A minibinder for an archaeal DUF3795 protein

The binder covered a surface made mostly of loops on its target, a DUF3795 domain-containing protein from Archaea. Tryptophans and other hydrophobic side chains lay there among charged residues.

Target sequence: MKAPSVRMAACGLDCQTCSLRTFPFDSEAAEEALSWYRKQGWLEEGEGVEEAVVKGLYCKGCHGPRNEHWSPDCWILACCVDARNLDTCTECREFPCKRLLDWSEGNEAYSQALRNLHSISKDFAGREY

Starting binder, 63 residues: SQAEQEALNARGWALVEQMREHIRRYGPKSQSLPARAMRYRLRELLERSRDPRLRRAIEAVLA

The two are predicted to dock like this:
């Protein structure tokens, strides 16, 4: 059985392959996610996938239930998804807004997320011209 | 046992420090998955630890 299909995160992070989302459905993802949770001290060595899910160590992405999201108080989630009812920031008329640009410079993962959004945005920009 | 308490308390202090750093960055009310995970685990440790300094520190980060 495979993980439910998901769209890219509102901010451009790759949730499709993220082990923190896919681990209940994929044994390789489970090994990765559970190992990381144990390293953080959030899970005991004897606890597995079922225990992690019960404890809420499970993210369903930006378009799933908010109580099953890694960061439910994320400002991009609040702006893009909650306030504007968009799938990703590329659908916003202000894309890429200054706040998003500033956020993306915070580390390489966020910079890559912005690059992912730009890849999608080229298609939108071409259509709007 | 004493050995079990020492191991439990060592894990507890590590989690307290992890939670303190999270609070410094995101505030004491964050509902992030890391914050929820740490709170859950800290509550479990609070029930089991006999070290009064650690118990007080856990209560402080959960307040």

All structures and binding outcomes were computed, and none was measured. Each step edited the current lead, at first the starting binder, and its edits were carried forward only if predicted binding improved.

The first step put glycine in place of Ala37 and aspartate in place of both Tyr40 and Glu44, for a predicted loss. These residues of the binder's second helix had respectively packed against target Trp42, packed against target Lys55 and formed a salt bridge with that lysine. The variant could not be placed reliably, and no single edit could be blamed.

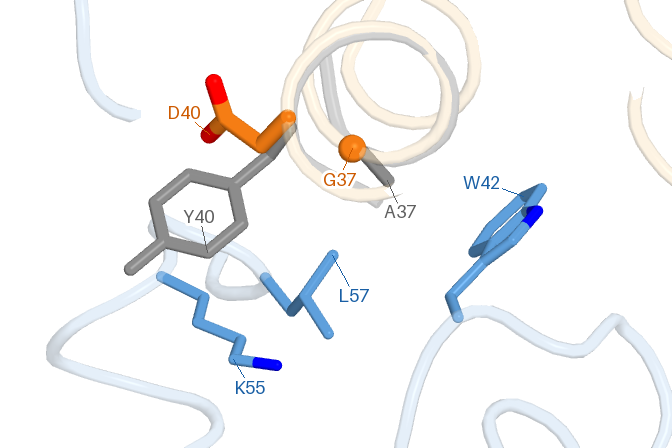
Gly37 and Asp40 on the earlier pose near target Trp42, Lys55 and Leu57, with old side chains gray, new ones orange and target residues blue. These views use one predicted model apiece and draw its polar contacts as dashes; only those that persist from model to model count as bonds in the text.

With methionine in place of binder Glu44, the modelled interaction got weaker. Its new contacts were uncertain, but methionine carries no charge, so losing the salt bridge to target Lys55 was a likely cause.

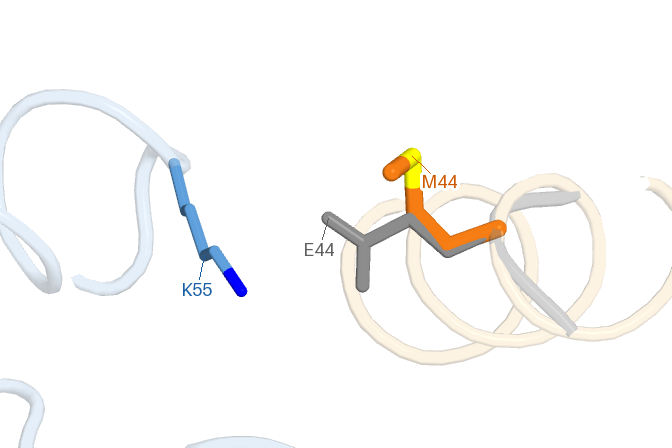
Methionine in place of binder Glu44, on the earlier pose beside target Lys55.

Phenylalanine in place of Leu15, lysine in place of Tyr40 and histidine in place of Arg48 together underperformed in silico. Leu15, on the first helix, had grazed target Gln40, Gly41 and Trp42, while Arg48 had no steady partner. The new lysine may have repelled target Lys55, although no dependable structure showed this.

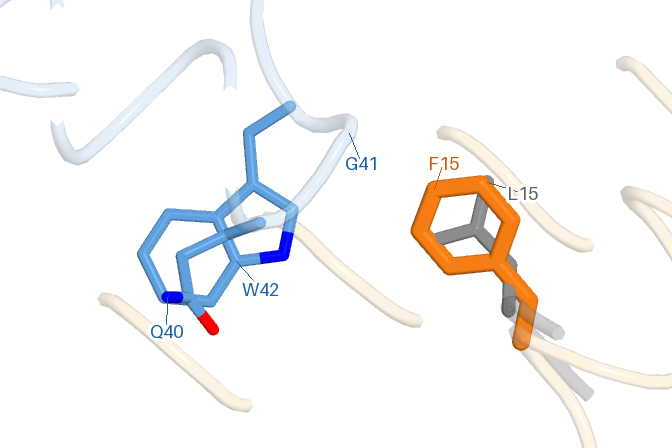
Phenylalanine in place of Leu15, near target Gln40, Gly41 and Trp42.

Isoleucine in place of Pro34 made a poorer predicted binder. This second-helix proline had rested against target Trp42 and Trp70. Its compact ring perhaps fitted those aromatic groups better than a branched side chain, whose position remained unresolved.

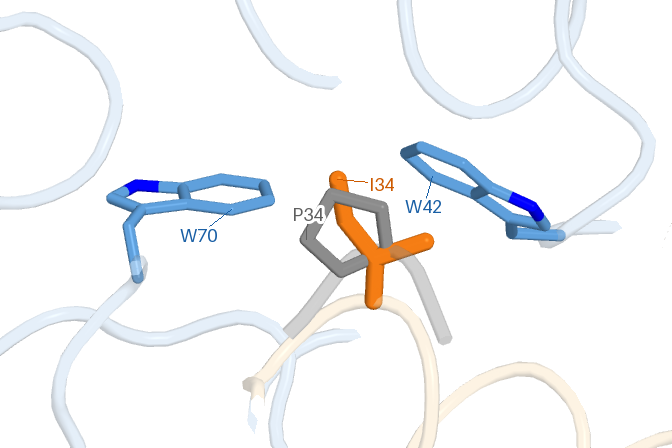
Isoleucine in place of Pro34, with target Trp42 and Trp70.

Tyrosine in place of Leu15 was predicted to destabilize the complex. Leucine had made only glancing contact, and the variant's geometry was uncertain. There may have been little room for an aromatic ring beside target Gln40, Gly41 and Trp42.

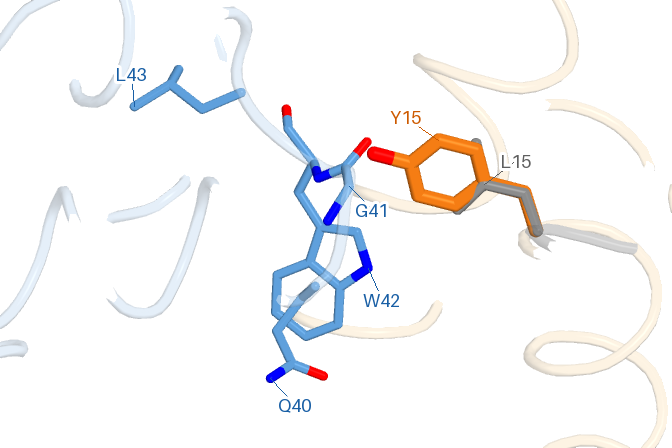
Tyrosine in place of Leu15, on the earlier pose near target Gln40 through Leu43.

Next came histidine in place of Ser30, a predicted loss. The serine sat in a binder loop and only brushed target Asp73. With no reliable model of the variant, the contacts did not explain the result.

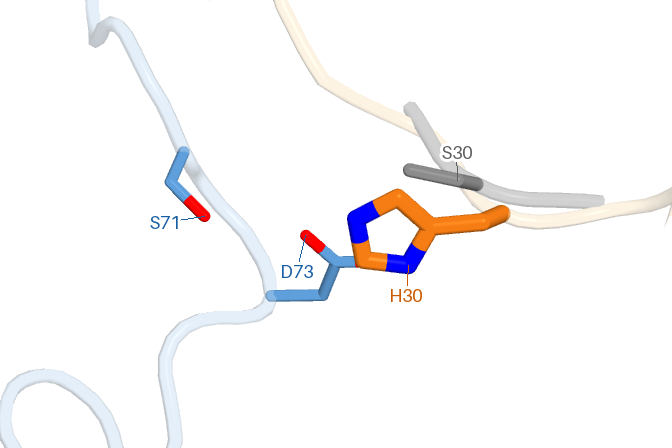
Histidine in place of Ser30, on the earlier pose near target Ser71 and Asp73.

Glutamate in place of Arg41 weakened the modelled interaction. From the second helix, arginine had packed against target Glu44 and formed a salt bridge with it, despite lying near the target's positive Lys55. The new arrangement was unclear, but reversing the charge probably cost more at the glutamate than it recovered at the lysine.

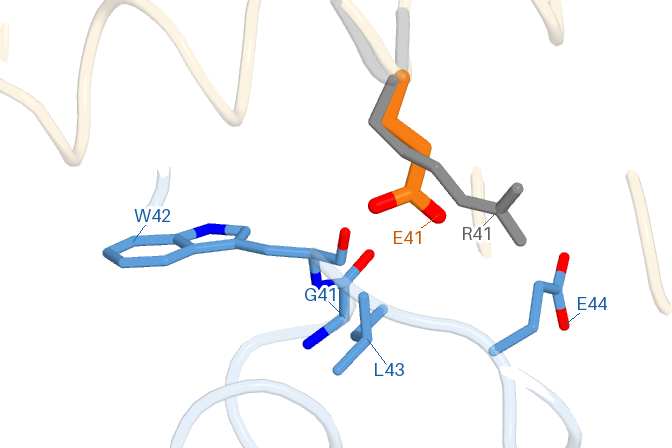
Glutamate in place of Arg41, on the earlier pose near target Trp42 and Glu44.

Isoleucine in place of Leu15, methionine in place of Leu33 and leucine in place of Tyr40 gave a large predicted gain, and this design became the current lead. Leu33, on the second helix, had packed against target Leu57, Tyr58 and Trp70, with a hydrogen bond between its backbone and that of Trp70. Methionine kept all of this and also reached target Cys59, Glu68 and His69.

Ile15 remained peripheral and Leu40 still lay against target Lys55, while Arg41 lost its packing against target Glu44 but kept the salt bridge. Methionine's longer, flexible chain was a plausible source of the gain, though the three edits were not separated.

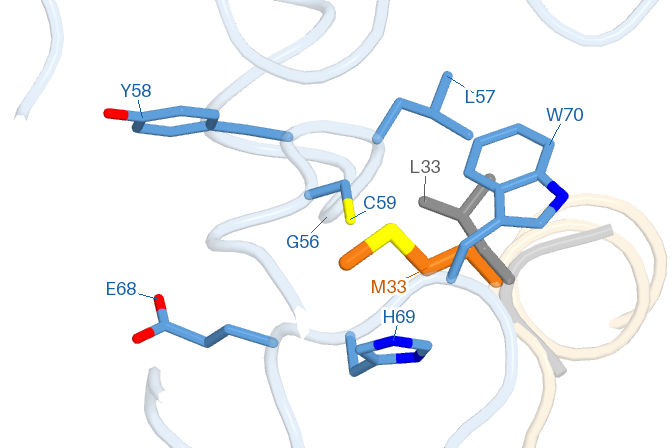
Methionine in place of Leu33, among target Leu57, Tyr58, Cys59, Glu68, His69 and Trp70.

On this new background, glutamine in place of Arg41 underperformed in silico. Glutamine still packed against target Trp42 and hydrogen-bonded to its backbone, while binder Arg11 took over from Arg41 in bonding to the backbone of target Gly41. These contacts apparently did not make up for the missing salt bridge to target Glu44.

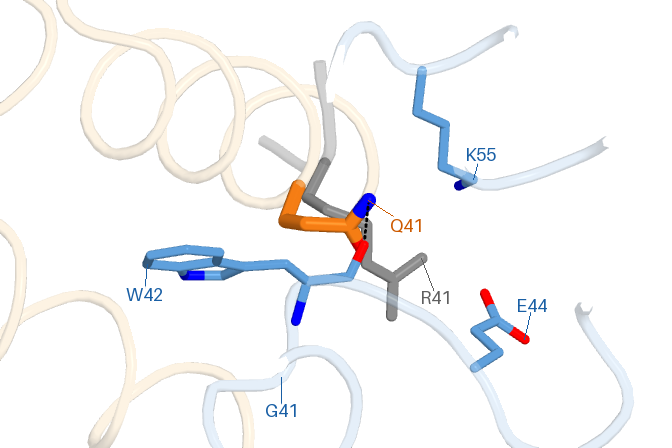
Glutamine in place of Arg41, with target Gly41, Trp42, Glu44 and Lys55.

A step combining tyrosine in place of Gln31, isoleucine in place of Pro34 and asparagine in place of Arg41 produced a far poorer predicted binder. Gln31, in the loop, had only skimmed target Pro72 and Asp73. No trustworthy structure emerged, but the proline's packing and the arginine's charge had each seemed valuable in single edits.

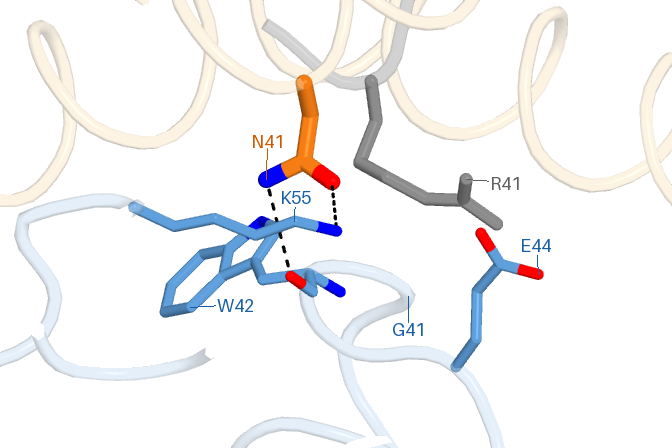
Asparagine in place of Arg41, with target Gly41, Trp42, Glu44 and Lys55.

With leucine in place of Ile15, aspartate in place of Ser30 and asparagine in place of Met33, the modelled interaction got much weaker. Positions 15 and 30 had touched the target lightly, whereas Met33 had packed extensively. Short, polar asparagine seemed a poor match for target Leu57, Tyr58 and Trp70, though its placement was uncertain and its effect was not isolated.

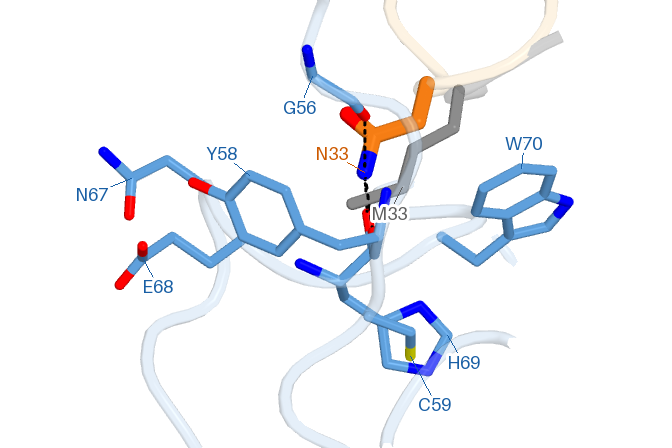
Asparagine in place of Met33, near target Tyr58, Cys59, His69 and Trp70.

Asparagine in place of Ser30, proline in place of Met33 and phenylalanine in place of Leu45 brought a large predicted loss. Proline kept only the packing against target His69 and Trp70. The backbone hydrogen bond also vanished, consistent with proline's lack of an amide hydrogen. Asn30 and Phe45 made no lasting target contact, and new packing by Ser32 against target Pro72 and Arg41 against target Glu44 evidently did not compensate.

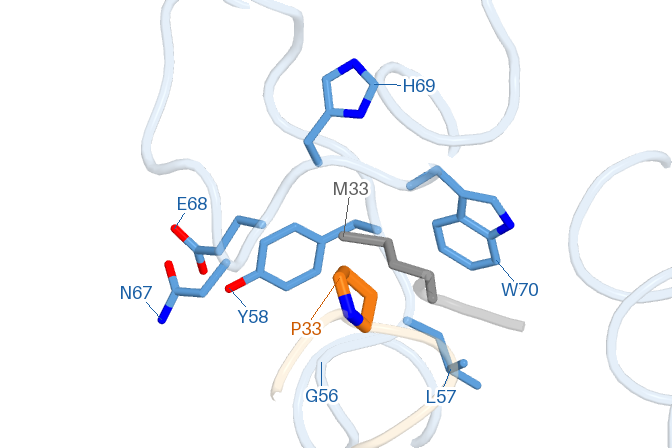
Proline in place of Met33, near target Leu57, Tyr58, His69 and Trp70.

Tyrosine in place of Arg36, isoleucine in place of Met38 and asparagine in place of Arg41 were predicted to destabilize the complex greatly. Along the second helix, Arg36 had hydrogen-bonded to the backbone of target Asn67, Met38 had leaned on target Trp42, and Arg41 had paired with target Glu44. Any of these could have mattered, and the variant's own contacts were undetermined.

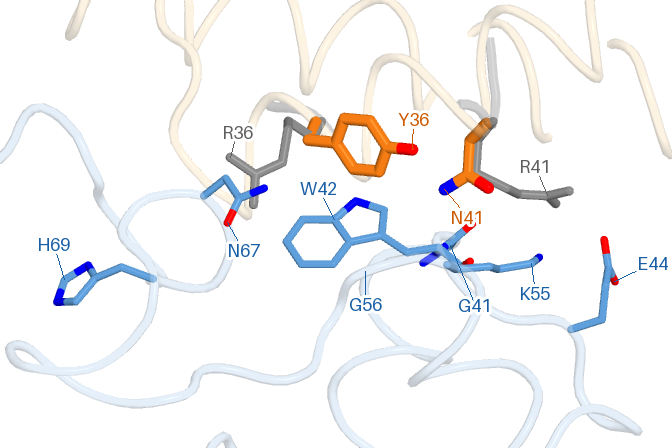
Binder Tyr36 and Asn41, on the earlier pose near target Trp42, Glu44 and Asn67.

Leucine in place of Ala37 underperformed by a wide margin in silico. In the current lead, alanine's methyl group nestled against target Trp42 and Leu57. The variant had no convincing placement, and leucine was probably too bulky for that space.

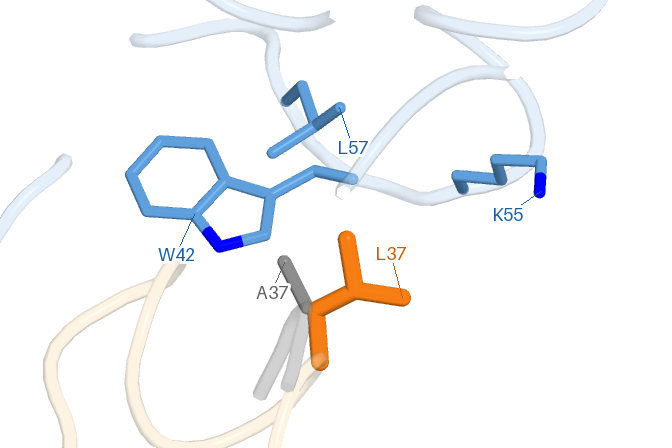
Leucine in place of Ala37, with target Trp42, Lys55 and Leu57.

Phenylalanine in place of Leu45, this time alone, made a better predicted binder, which became the current lead. Neither side chain at this second-helix position steadily touched the target, so the contacts left the gain unexplained. The same edit had accompanied Asn30 and Pro33, a reminder that a losing combination can hide a useful edit.

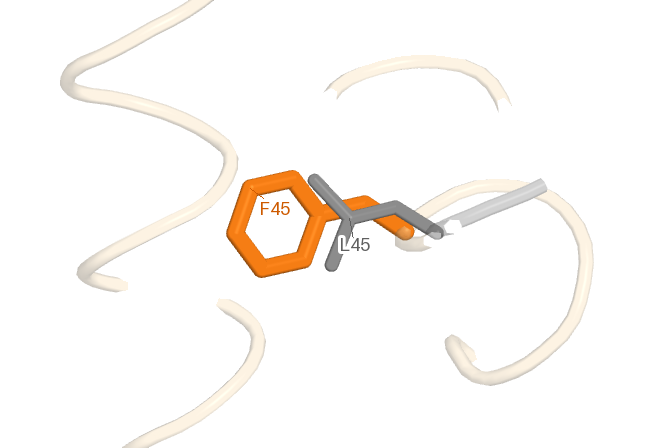
Phenylalanine in place of Leu45, with no target residue close enough to draw.

Aspartate in place of Ser30, by itself, led to a predicted loss. It set a negative charge near target Asp73, which serine had merely brushed. Met33 also lost its packing against target Glu68 and His69, although Arg41 gained packing against target Glu44. Repulsion may have shifted the loop and the neighboring helix.

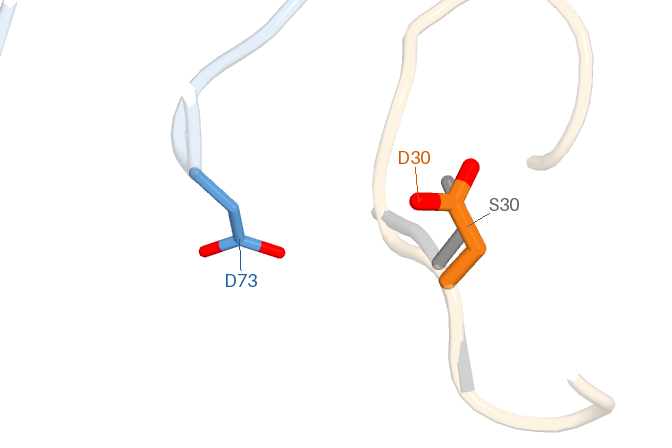
Aspartate in place of Ser30, beside target Asp73.

The best design overall carried Ile15, Met33, Leu40 and Phe45. It far outperformed the starting binder in silico, and its interface was modelled with moderate confidence.

Final binder: SQAEQEALNARGWAIVEQMREHIRRYGPKSQSMPARAMRLRLREFLERSRDPRLRRAIEAVLA

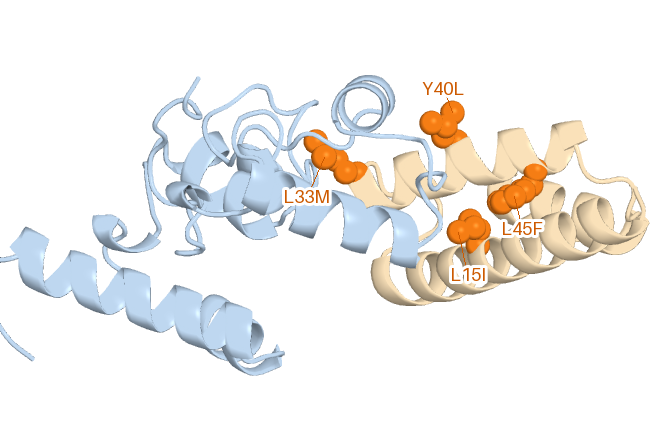
The final complex, with the target pale blue, the binder pale orange and side chains that differ from the start as orange spheres.

The predictions favored a binder whose second helix lay closely against target Trp42 and Trp70. That meant a long, flexible hydrophobic residue at binder position 33 with its backbone free to hydrogen-bond, compact proline at 34 and small alanine at 37. They also favored complementary charges, with binder Arg41 facing target Glu44 and binder Glu44 facing target Lys55. Packing by Met38 and Leu40 and hydrogen bonds from Gln18 and Arg36 supported the modelled interface but were never tested singly, while Phe45 helped without steady contact. The predictions disfavored aromatic rings at binder position 15, histidine or aspartate at 30, extra bulk at 34 or 37 and the loss of either salt bridge, along with combinations that put asparagine or proline at 33.